Scientist: The binder covers a patch of beta strands and adjoining loops on the target, a YwqK family antitoxin from Moritella viscosa. The binder is a helical protein of 75 residues.

Target: MNNCFILLALLLFSCANQPLSSLSIKEIPAENVTEDKGLIFEKGSQIPFTGSLIKYHSNGNLRFKVAFIDGKQNGPYLRYYDTGTLKLKTNYKNGKEDGLHQFYRRGKLWHQKYFKNGKLHGVTNKYWPNGQLRESTCYIKGKMHDISGCNNL

Starting binder: MIEELLERLSEKFNINYEEISILFTELEYTYAQGKLNKESGLKIAKDIYKELDDEEMKAKYKEEFFKIIEDFLDN

The predicted pose of the binder on its target:
Amino acid sequence: MNNCFILLALLLFSCANQPLSSLSIKEIPAENVTEDKGLIFEKGSQIPFTGSLIKYHSNGNLRFKVAFIDGKQNGPYLRYYDTGTLKLKTNYKNGKEDGLHQFYRRGKLWHQKYFKNGKLHGVTNKYWPNGQLRESTCYIKGKMHDISGCNNL
Amino acid sequence: MIEELLERLSEKFNINYEEISILFTELEYTYAQGKLNKESGLKIAKDIYKELDDEEMKAKYKEEFFKIIEDFLDN
């Protein structure tokens, strides 16, 4: 038997020299999870999931990647068109959208907004297909305000 | 109006309303330029349909999706 625990002091050098990729964040298929009490688990595990859930388009290109810490969404959520280009980038903190939210079509930004603790908080911009600003709206704690209301955010 | 179309598509096909409204911005733009007709509208609808990634919905409801949009364009 390989006694990695007892001989770990001598063999830790070999284990510690593993490629950084072997120690990277765990990625599992999105269908391989269960949900219990609002937490996500890998099927067959009772430890809340930490890592990323992934799913592919039928053509094999990445469809989405969503990060979790201790069974809750935390970090980036990325969605892609079947062409491989970015569709949506948003961010989560402790299960709630928090930070920048960007929607793209054909490589161009179409919609940008900011979230704080699951609520719109900051300037929301929408664009026309020609790239001109279509609409700019201020939100504070999920409520619409005059655009000047966001000057000090 | 376009809002009623978007609400109908969102509810019928279980598409997030913000997502469907973003996808239809090109149709609103074409309308604002005075260039929207049945031909241009259906071309835009085909592009939107390609960008939907719910393959089960697309396989089951393709004809109904385009029928709803075509009826709107025939307005």
């Amino acid at each position: 038997m390989n006694n990695c625990f007892i001989l770990l002091a001598l063999l830790l050098f070999s284990c510690a020299n593993q490629p950084l990729s072997s120690l990277s964040i765990k990625e599992i298929p999105a269908e391989n999870v269960t949900e219990d009490k609002g937490l996500i688990f890998e099927k067959g595990s009772q430890i809340p999931f930490t890592g990323s859930l992934i799913k592919y388009h039928s053509n094999g290109n990445l469809r989405f990647k969503v990060a979790f810490i201790d069974g809750k969404q935390n970090g980036p959520y990325l969605r892609y068109y079947d062409t491989g280009t970015l569709k949506l980038k948003t961010n989560y903190k402790n299960g709630k959208e928090d930070g920048l939210h960007q929607f793209y079509r054909r490589g161009k930004l179409w919609h940008q907004k900011y979230f704080k603790n699951g609520k719109l908080h900051g300037v929301t911009n929408k664009y026309w297909p020609n790239g001109q600003l279509r609409e700019s709206t201020c939100y504070i704690k999920g409520k619409m305000h005059d655009i000047s209301g966001c000057n000090n955010l | 109006m376009i809002e009623e179309l978007l609400e109908r598509l969102s509810e019928k096909f279980n598409i997030n309303y913000e997502e469907i409204s973003i996808l239809f911005t090109e149709l609103e733009y074409t309308y604002a330029q005075g260039k929207l007709n049945k031909e241009s509208g259906l071309k835009i609808a085909k592009d939107i349909y390609k960008e939907l990634d719910d393959e089960e919905m697309k396989a089951k409801y393709k004809e109904e999706f385009f029928k709803i949009i075509e009826d709107f364009l025939d307005n």

What does that surface offer?

Colleague: Aromatic residues, including the target's F103, W110, H111 and W128, lie among basic ones such as R79, K87, R105, R106, K113 and R134. The binder lays helix 2 across them, with helix 3 alongside. All structures here, and every rise, fall or tie in binding, are computed rather than measured.

Scientist: Each round makes substitutions in the incumbent, the best binder so far. What do E19S and E28R do?

Colleague: Computed binding goes down sharply, and no reliable pose emerges. In the starting design, E19 forms salt bridges with target R79 and K87, and E28 with target R134. Serine drops a charge and arginine reverses one, so either could be responsible.

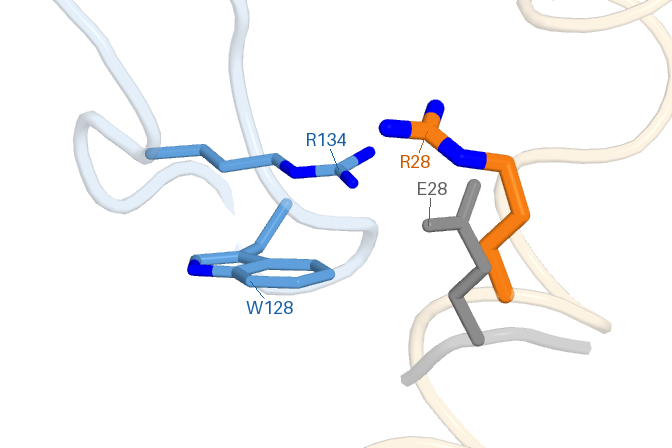
E28R, overlaid on the earlier pose near target W128 and R134, with the old side chain gray, the new one orange and target residues blue. Dashes in these pictures mark polar contacts in a single prediction; only those that persist from model to model count as bonds in the text.

Scientist: And L23E with E26I?

Colleague: Computed binding falls a long way, leaving the binder's placement uncertain. L23 rests against target R105, while E26 pairs with R105 and R106. Moving the acid along the helix apparently cannot replace that arrangement.

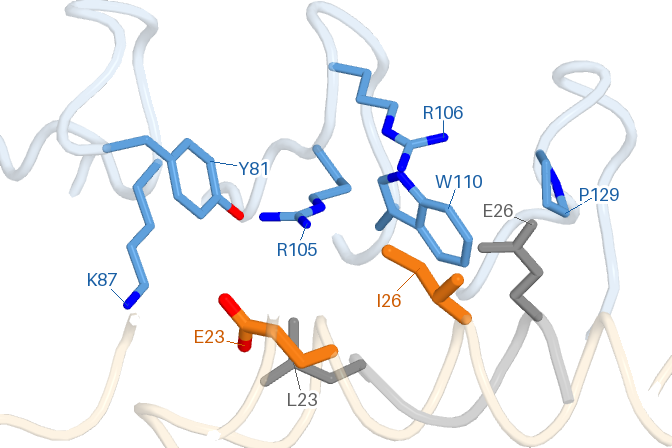
L23E and E26I near target R105, R106 and W110.

Scientist: What about N16D, A32K and K50S?

Colleague: Computed binding goes up, and all three enter the incumbent. K32 reaches target W128, which alanine does not. Positions 16 and 50 make no lasting contact before or after, though both substitutions shift the charge toward negative, which may suit this basic surface. The credit cannot be divided.

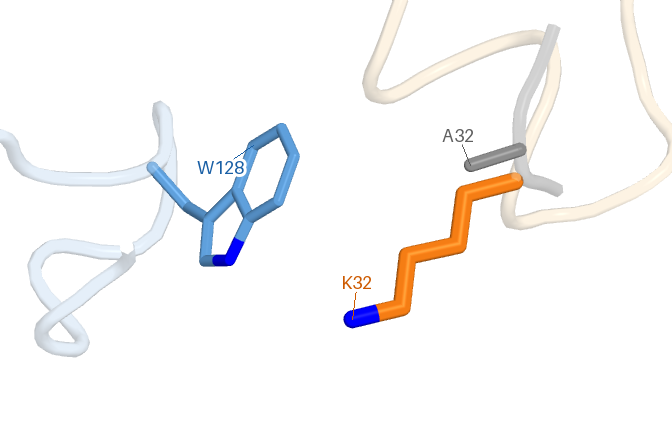
A32K beside target W128.

Scientist: How does S21E fare?

Colleague: It sends computed binding up strongly and is kept. Serine has no stable partner, whereas the longer glutamate lies against target H111 and forms a salt bridge with K126, a likely source of the gain. The binder's D16 also picks up target R79 and K87, although L23 lets go of target R105.

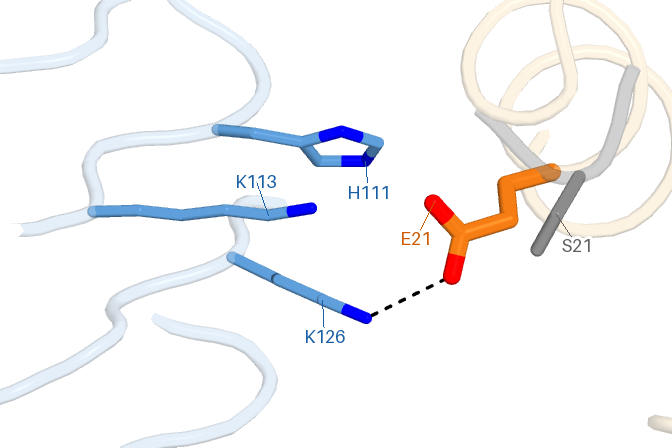
S21E with target H111, K113 and K126.

Scientist: What follows from E28Q and E51Y?

Colleague: A large drop in computed binding, with no dependable pose. In the incumbent, E28 leans on target W128, and E51 touches Y81 while pairing with R105 and R106. Tyrosine cannot make those salt bridges, a plausible cause, but two acids disappear together.

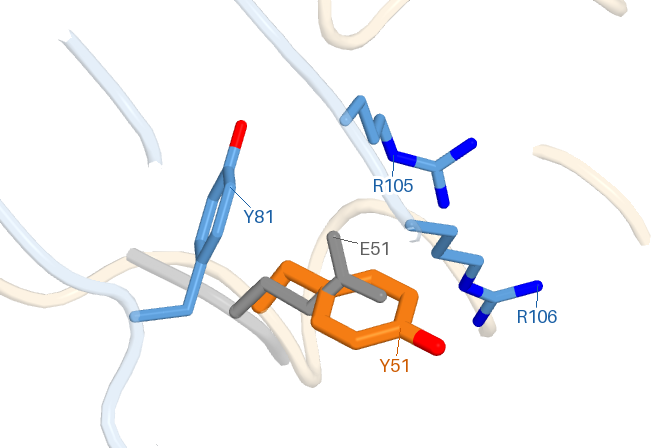
E51Y, overlaid on the earlier pose near target Y81, R105 and R106.

Scientist: Take E26L with E51G.

Colleague: Computed binding goes down steeply. Leucine keeps neither E26's salt bridge to target R105 nor its contact with W110. G51 hydrogen-bonds to target R105 and R106 through its backbone, which seems a poor replacement for a charged side chain.

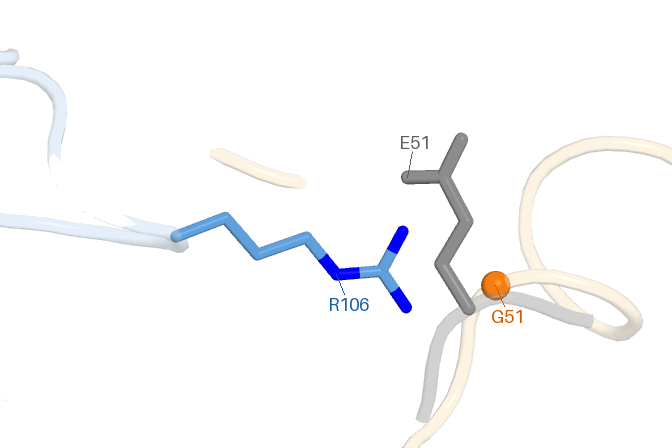
E51G near target R106, with the old binder overlaid on the new pose.

Scientist: And D16E plus E28H?

Colleague: Down goes computed binding, by a wide margin. E16 loses the aspartate's salt bridges to target R79 and K87, while H28 stays on W128 and adds a hydrogen bond to R134. Side-chain length may matter in the loop, but E26 also loses its hold on target R105, so the cause is unsettled.

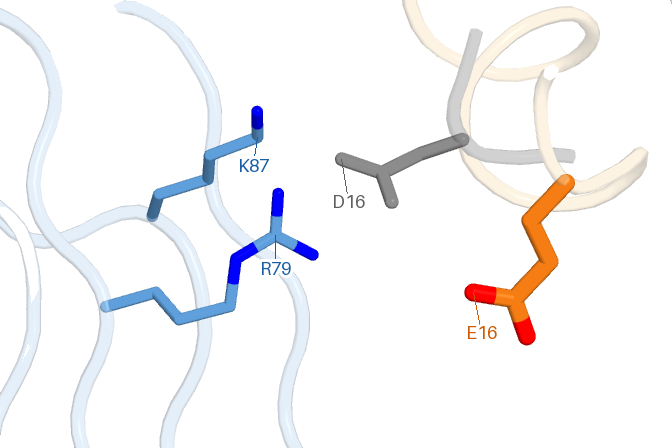
D16E near target R79 and K87.

Scientist: What does E63D do?

Colleague: Computed binding is essentially unchanged, so the incumbent stays. Neither acid at this helix 4 position engages the target.

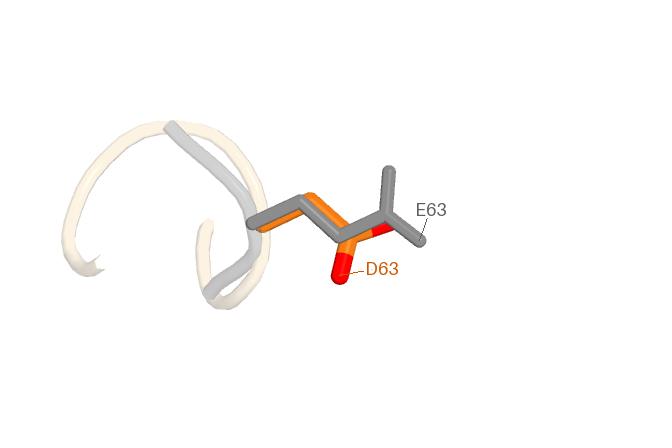
E63D, with no target residue close enough to draw.

Scientist: How about E18M, I22L and D47E?

Colleague: Together they bring computed binding down. Methionine still fits among the target's aromatics but gives up E18's hydrogen bonds to H101 and H111 and its salt bridge to K113. L22 loses isoleucine's contact with target F103. E47 pairs with target R105 as well as R106, which apparently does not compensate.

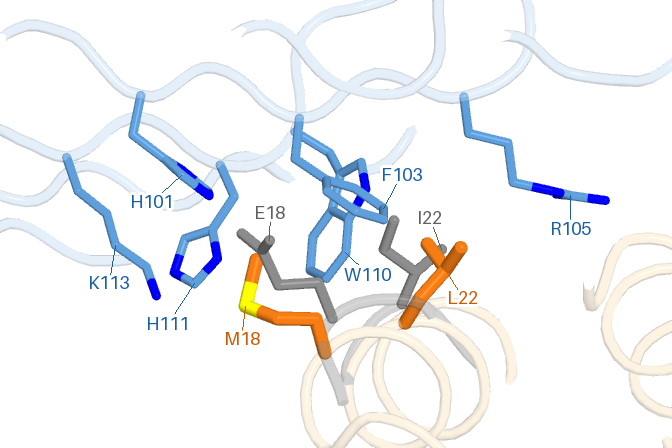
E18M and I22L among target H101, F103, W110, H111 and K113.

Scientist: Next come I22A, T25D and K32R.

Colleague: Computed binding drops heavily, and the binder shifts. A22 still touches target F103, but its side chain no longer packs against R105 and W110. D25 trades threonine's packing on target W110 and W128 for polar bonds, including a salt bridge to R134. R32 sits near that same arginine and may repel it.

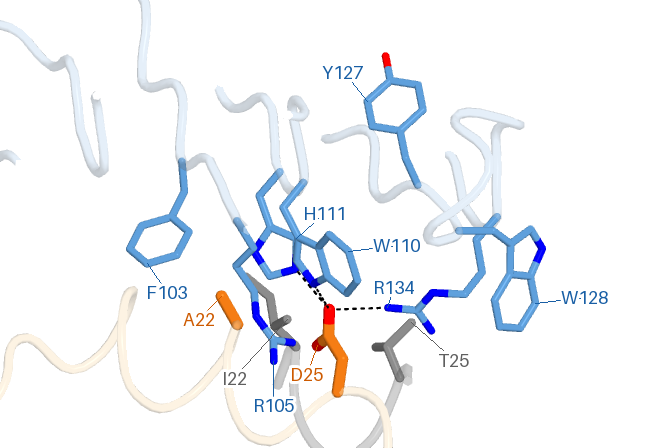
I22A and T25D near target F103, W110, W128 and R134.

Scientist: What happens with E21M and Y29K?

Colleague: Computed binding goes far down, without a trustworthy pose. Methionine cannot keep E21's salt bridge to target K126. Lysine removes the Y29 ring that covers target W128, P129 and N130, and brings positive charge to a basic surface. Both probably cost something.

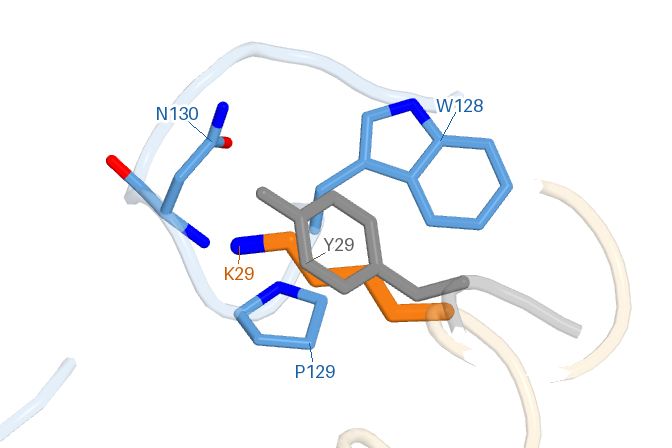
Y29K, overlaid on the earlier pose near target W128, P129 and N130.

Scientist: And E18R with D47Q?

Colleague: The fall in computed binding is large. R18 pairs with target E97 instead of holding H101, H111 and K113. Q47 only grazes target R105 and R106, where aspartate has a salt bridge to R106. The new pairing seems unable to offset these losses.

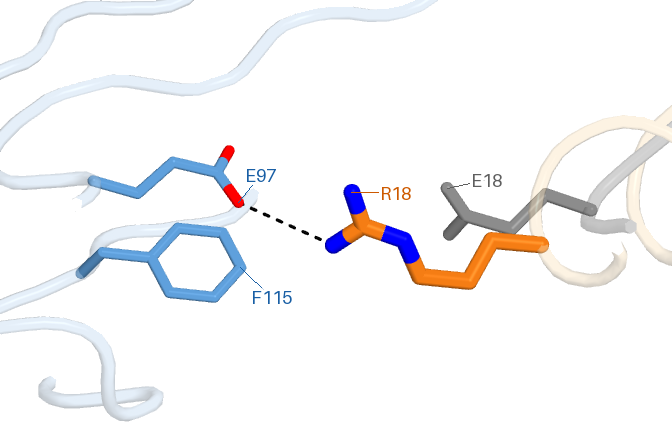
E18R near target E97 and F115, with the old binder overlaid on the new pose.

Scientist: Where do E18F, E19H and I48A lead?

Colleague: To much lower computed binding and an unresolved pose. They remove E18's polar network, E19's salt bridge to target K87 and the I48 side chain that rests on target R105. The damage cannot be pinned on any one.

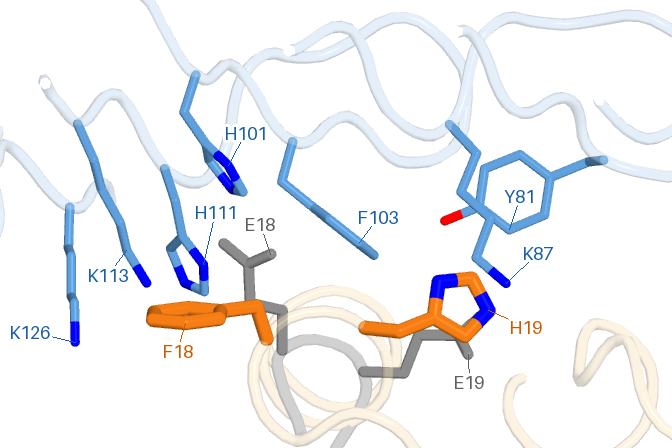
E18F and E19H, overlaid on the earlier pose near target K87, H101, F103, H111 and K113.

Scientist: What about R8E and E19L?

Colleague: Computed binding goes up, and the pair joins the incumbent. L19 gives up the salt bridge to target K87 but still packs against K87 and F103, and now Y81 too. A nonpolar side chain plausibly suits those rings and the lysine's hydrocarbon stem. The binder's I15 and Y17 gain hydrogen bonds to target R79 and K113, respectively. Position 8 stays off the interface, though its charge reversal might contribute.

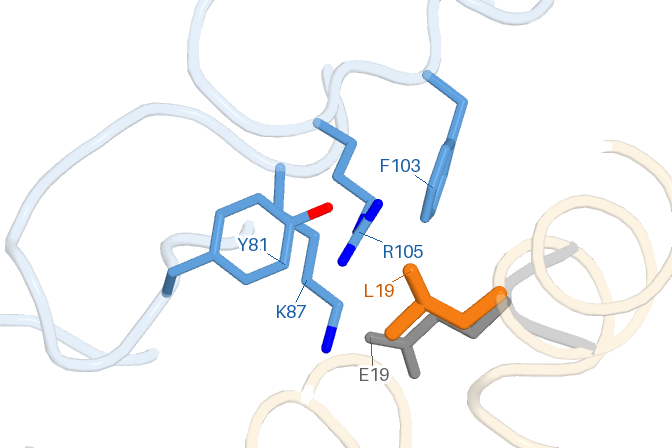
E19L with target Y81, K87, F103 and R105.

Scientist: Then L19E with I22A?

Colleague: That takes computed binding down. E19 regains the salt bridge to target K87 but loses Y81, and A22 no longer reaches target R105 or H111. This fits a preference for nonpolar bulk here, without separating the two positions.

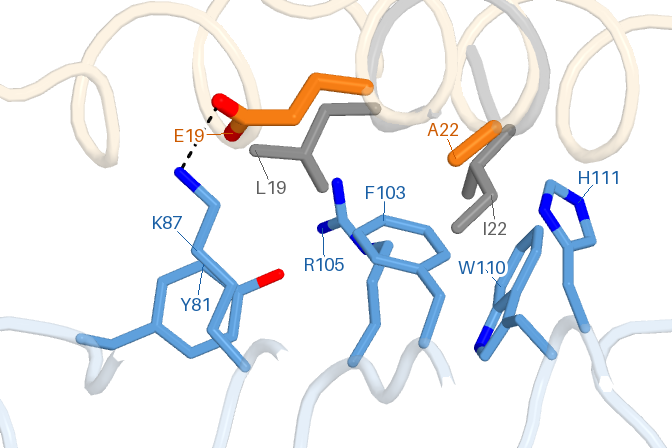
L19E and I22A near target Y81, K87, F103, W110 and H111.

Scientist: How do E21I, Y29R and D47P fare?

Colleague: Computed binding declines sharply, and the model cannot settle on a placement. The incumbent's salt bridges from E21 to target K126 and from D47 to R106 become impossible, and Y29's ring is gone. Proline may also disrupt helix 3.

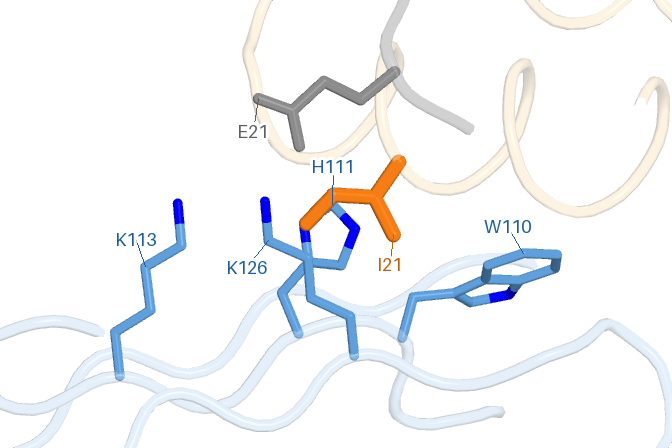
E21I, overlaid on the earlier pose near target H111, K113 and K126.

Scientist: And K32E?

Colleague: Computed binding holds about level, and K32 stays. Either side chain merely brushes target W128, so charge here seems to matter little.

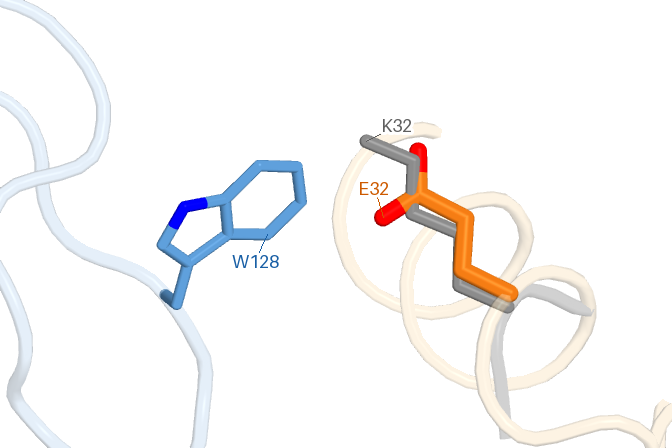
K32E beside target W128.

Scientist: What do E18A, E26L and E51D do?

Colleague: Computed binding goes down greatly, with no credible pose. Alanine cannot make E18's bonds to target H101, H111 and K113, nor leucine E26's salt bridge to R105. D51 keeps its charge but may be too short for E51's contacts with target R105 and R106.

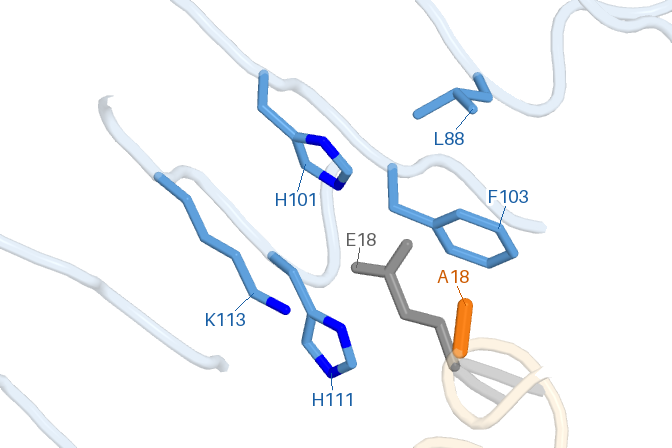
E18A, overlaid on the earlier pose near target H101, F103, H111 and K113.

Scientist: Which design comes out best overall?

Colleague: The one carrying R8E, N16D, E19L, S21E, A32K and K50S. Its computed binding is far above the start's, and its interface is confidently predicted.

Final binder: MIEELLEELSEKFNIDYELIEILFTELEYTYKQGKLNKESGLKIAKDIYSELDDEEMKAKYKEEFFKIIEDFLDN

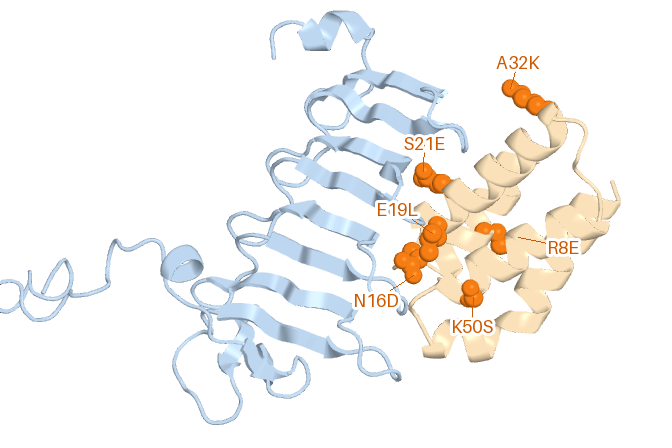
The final complex, with the target pale blue, the binder pale orange and side chains that differ from the start as orange spheres.

Scientist: So what does this target want from a binder?

Colleague: The predictions favor nonpolar packing surrounded by well-placed acids. The binder's L19 and I22 cover the area around target F103, while T25 and Y29 supply a small side chain and an aromatic ring near W128. Around them, D16 meets target R79 and K87, E18 meets H101, H111 and K113, and E21 meets K126. The binder's E26, D47 and E51 hold target R105 and R106.

The predictions argue against removing those acids, changing the length of D16, shrinking I22 or replacing Y29 with a basic residue. Positions 32 and 63 tolerate the swaps tried. Most of these preferences are inferred from grouped substitutions, and the clearest single gain in predicted binding comes from glutamate at 21.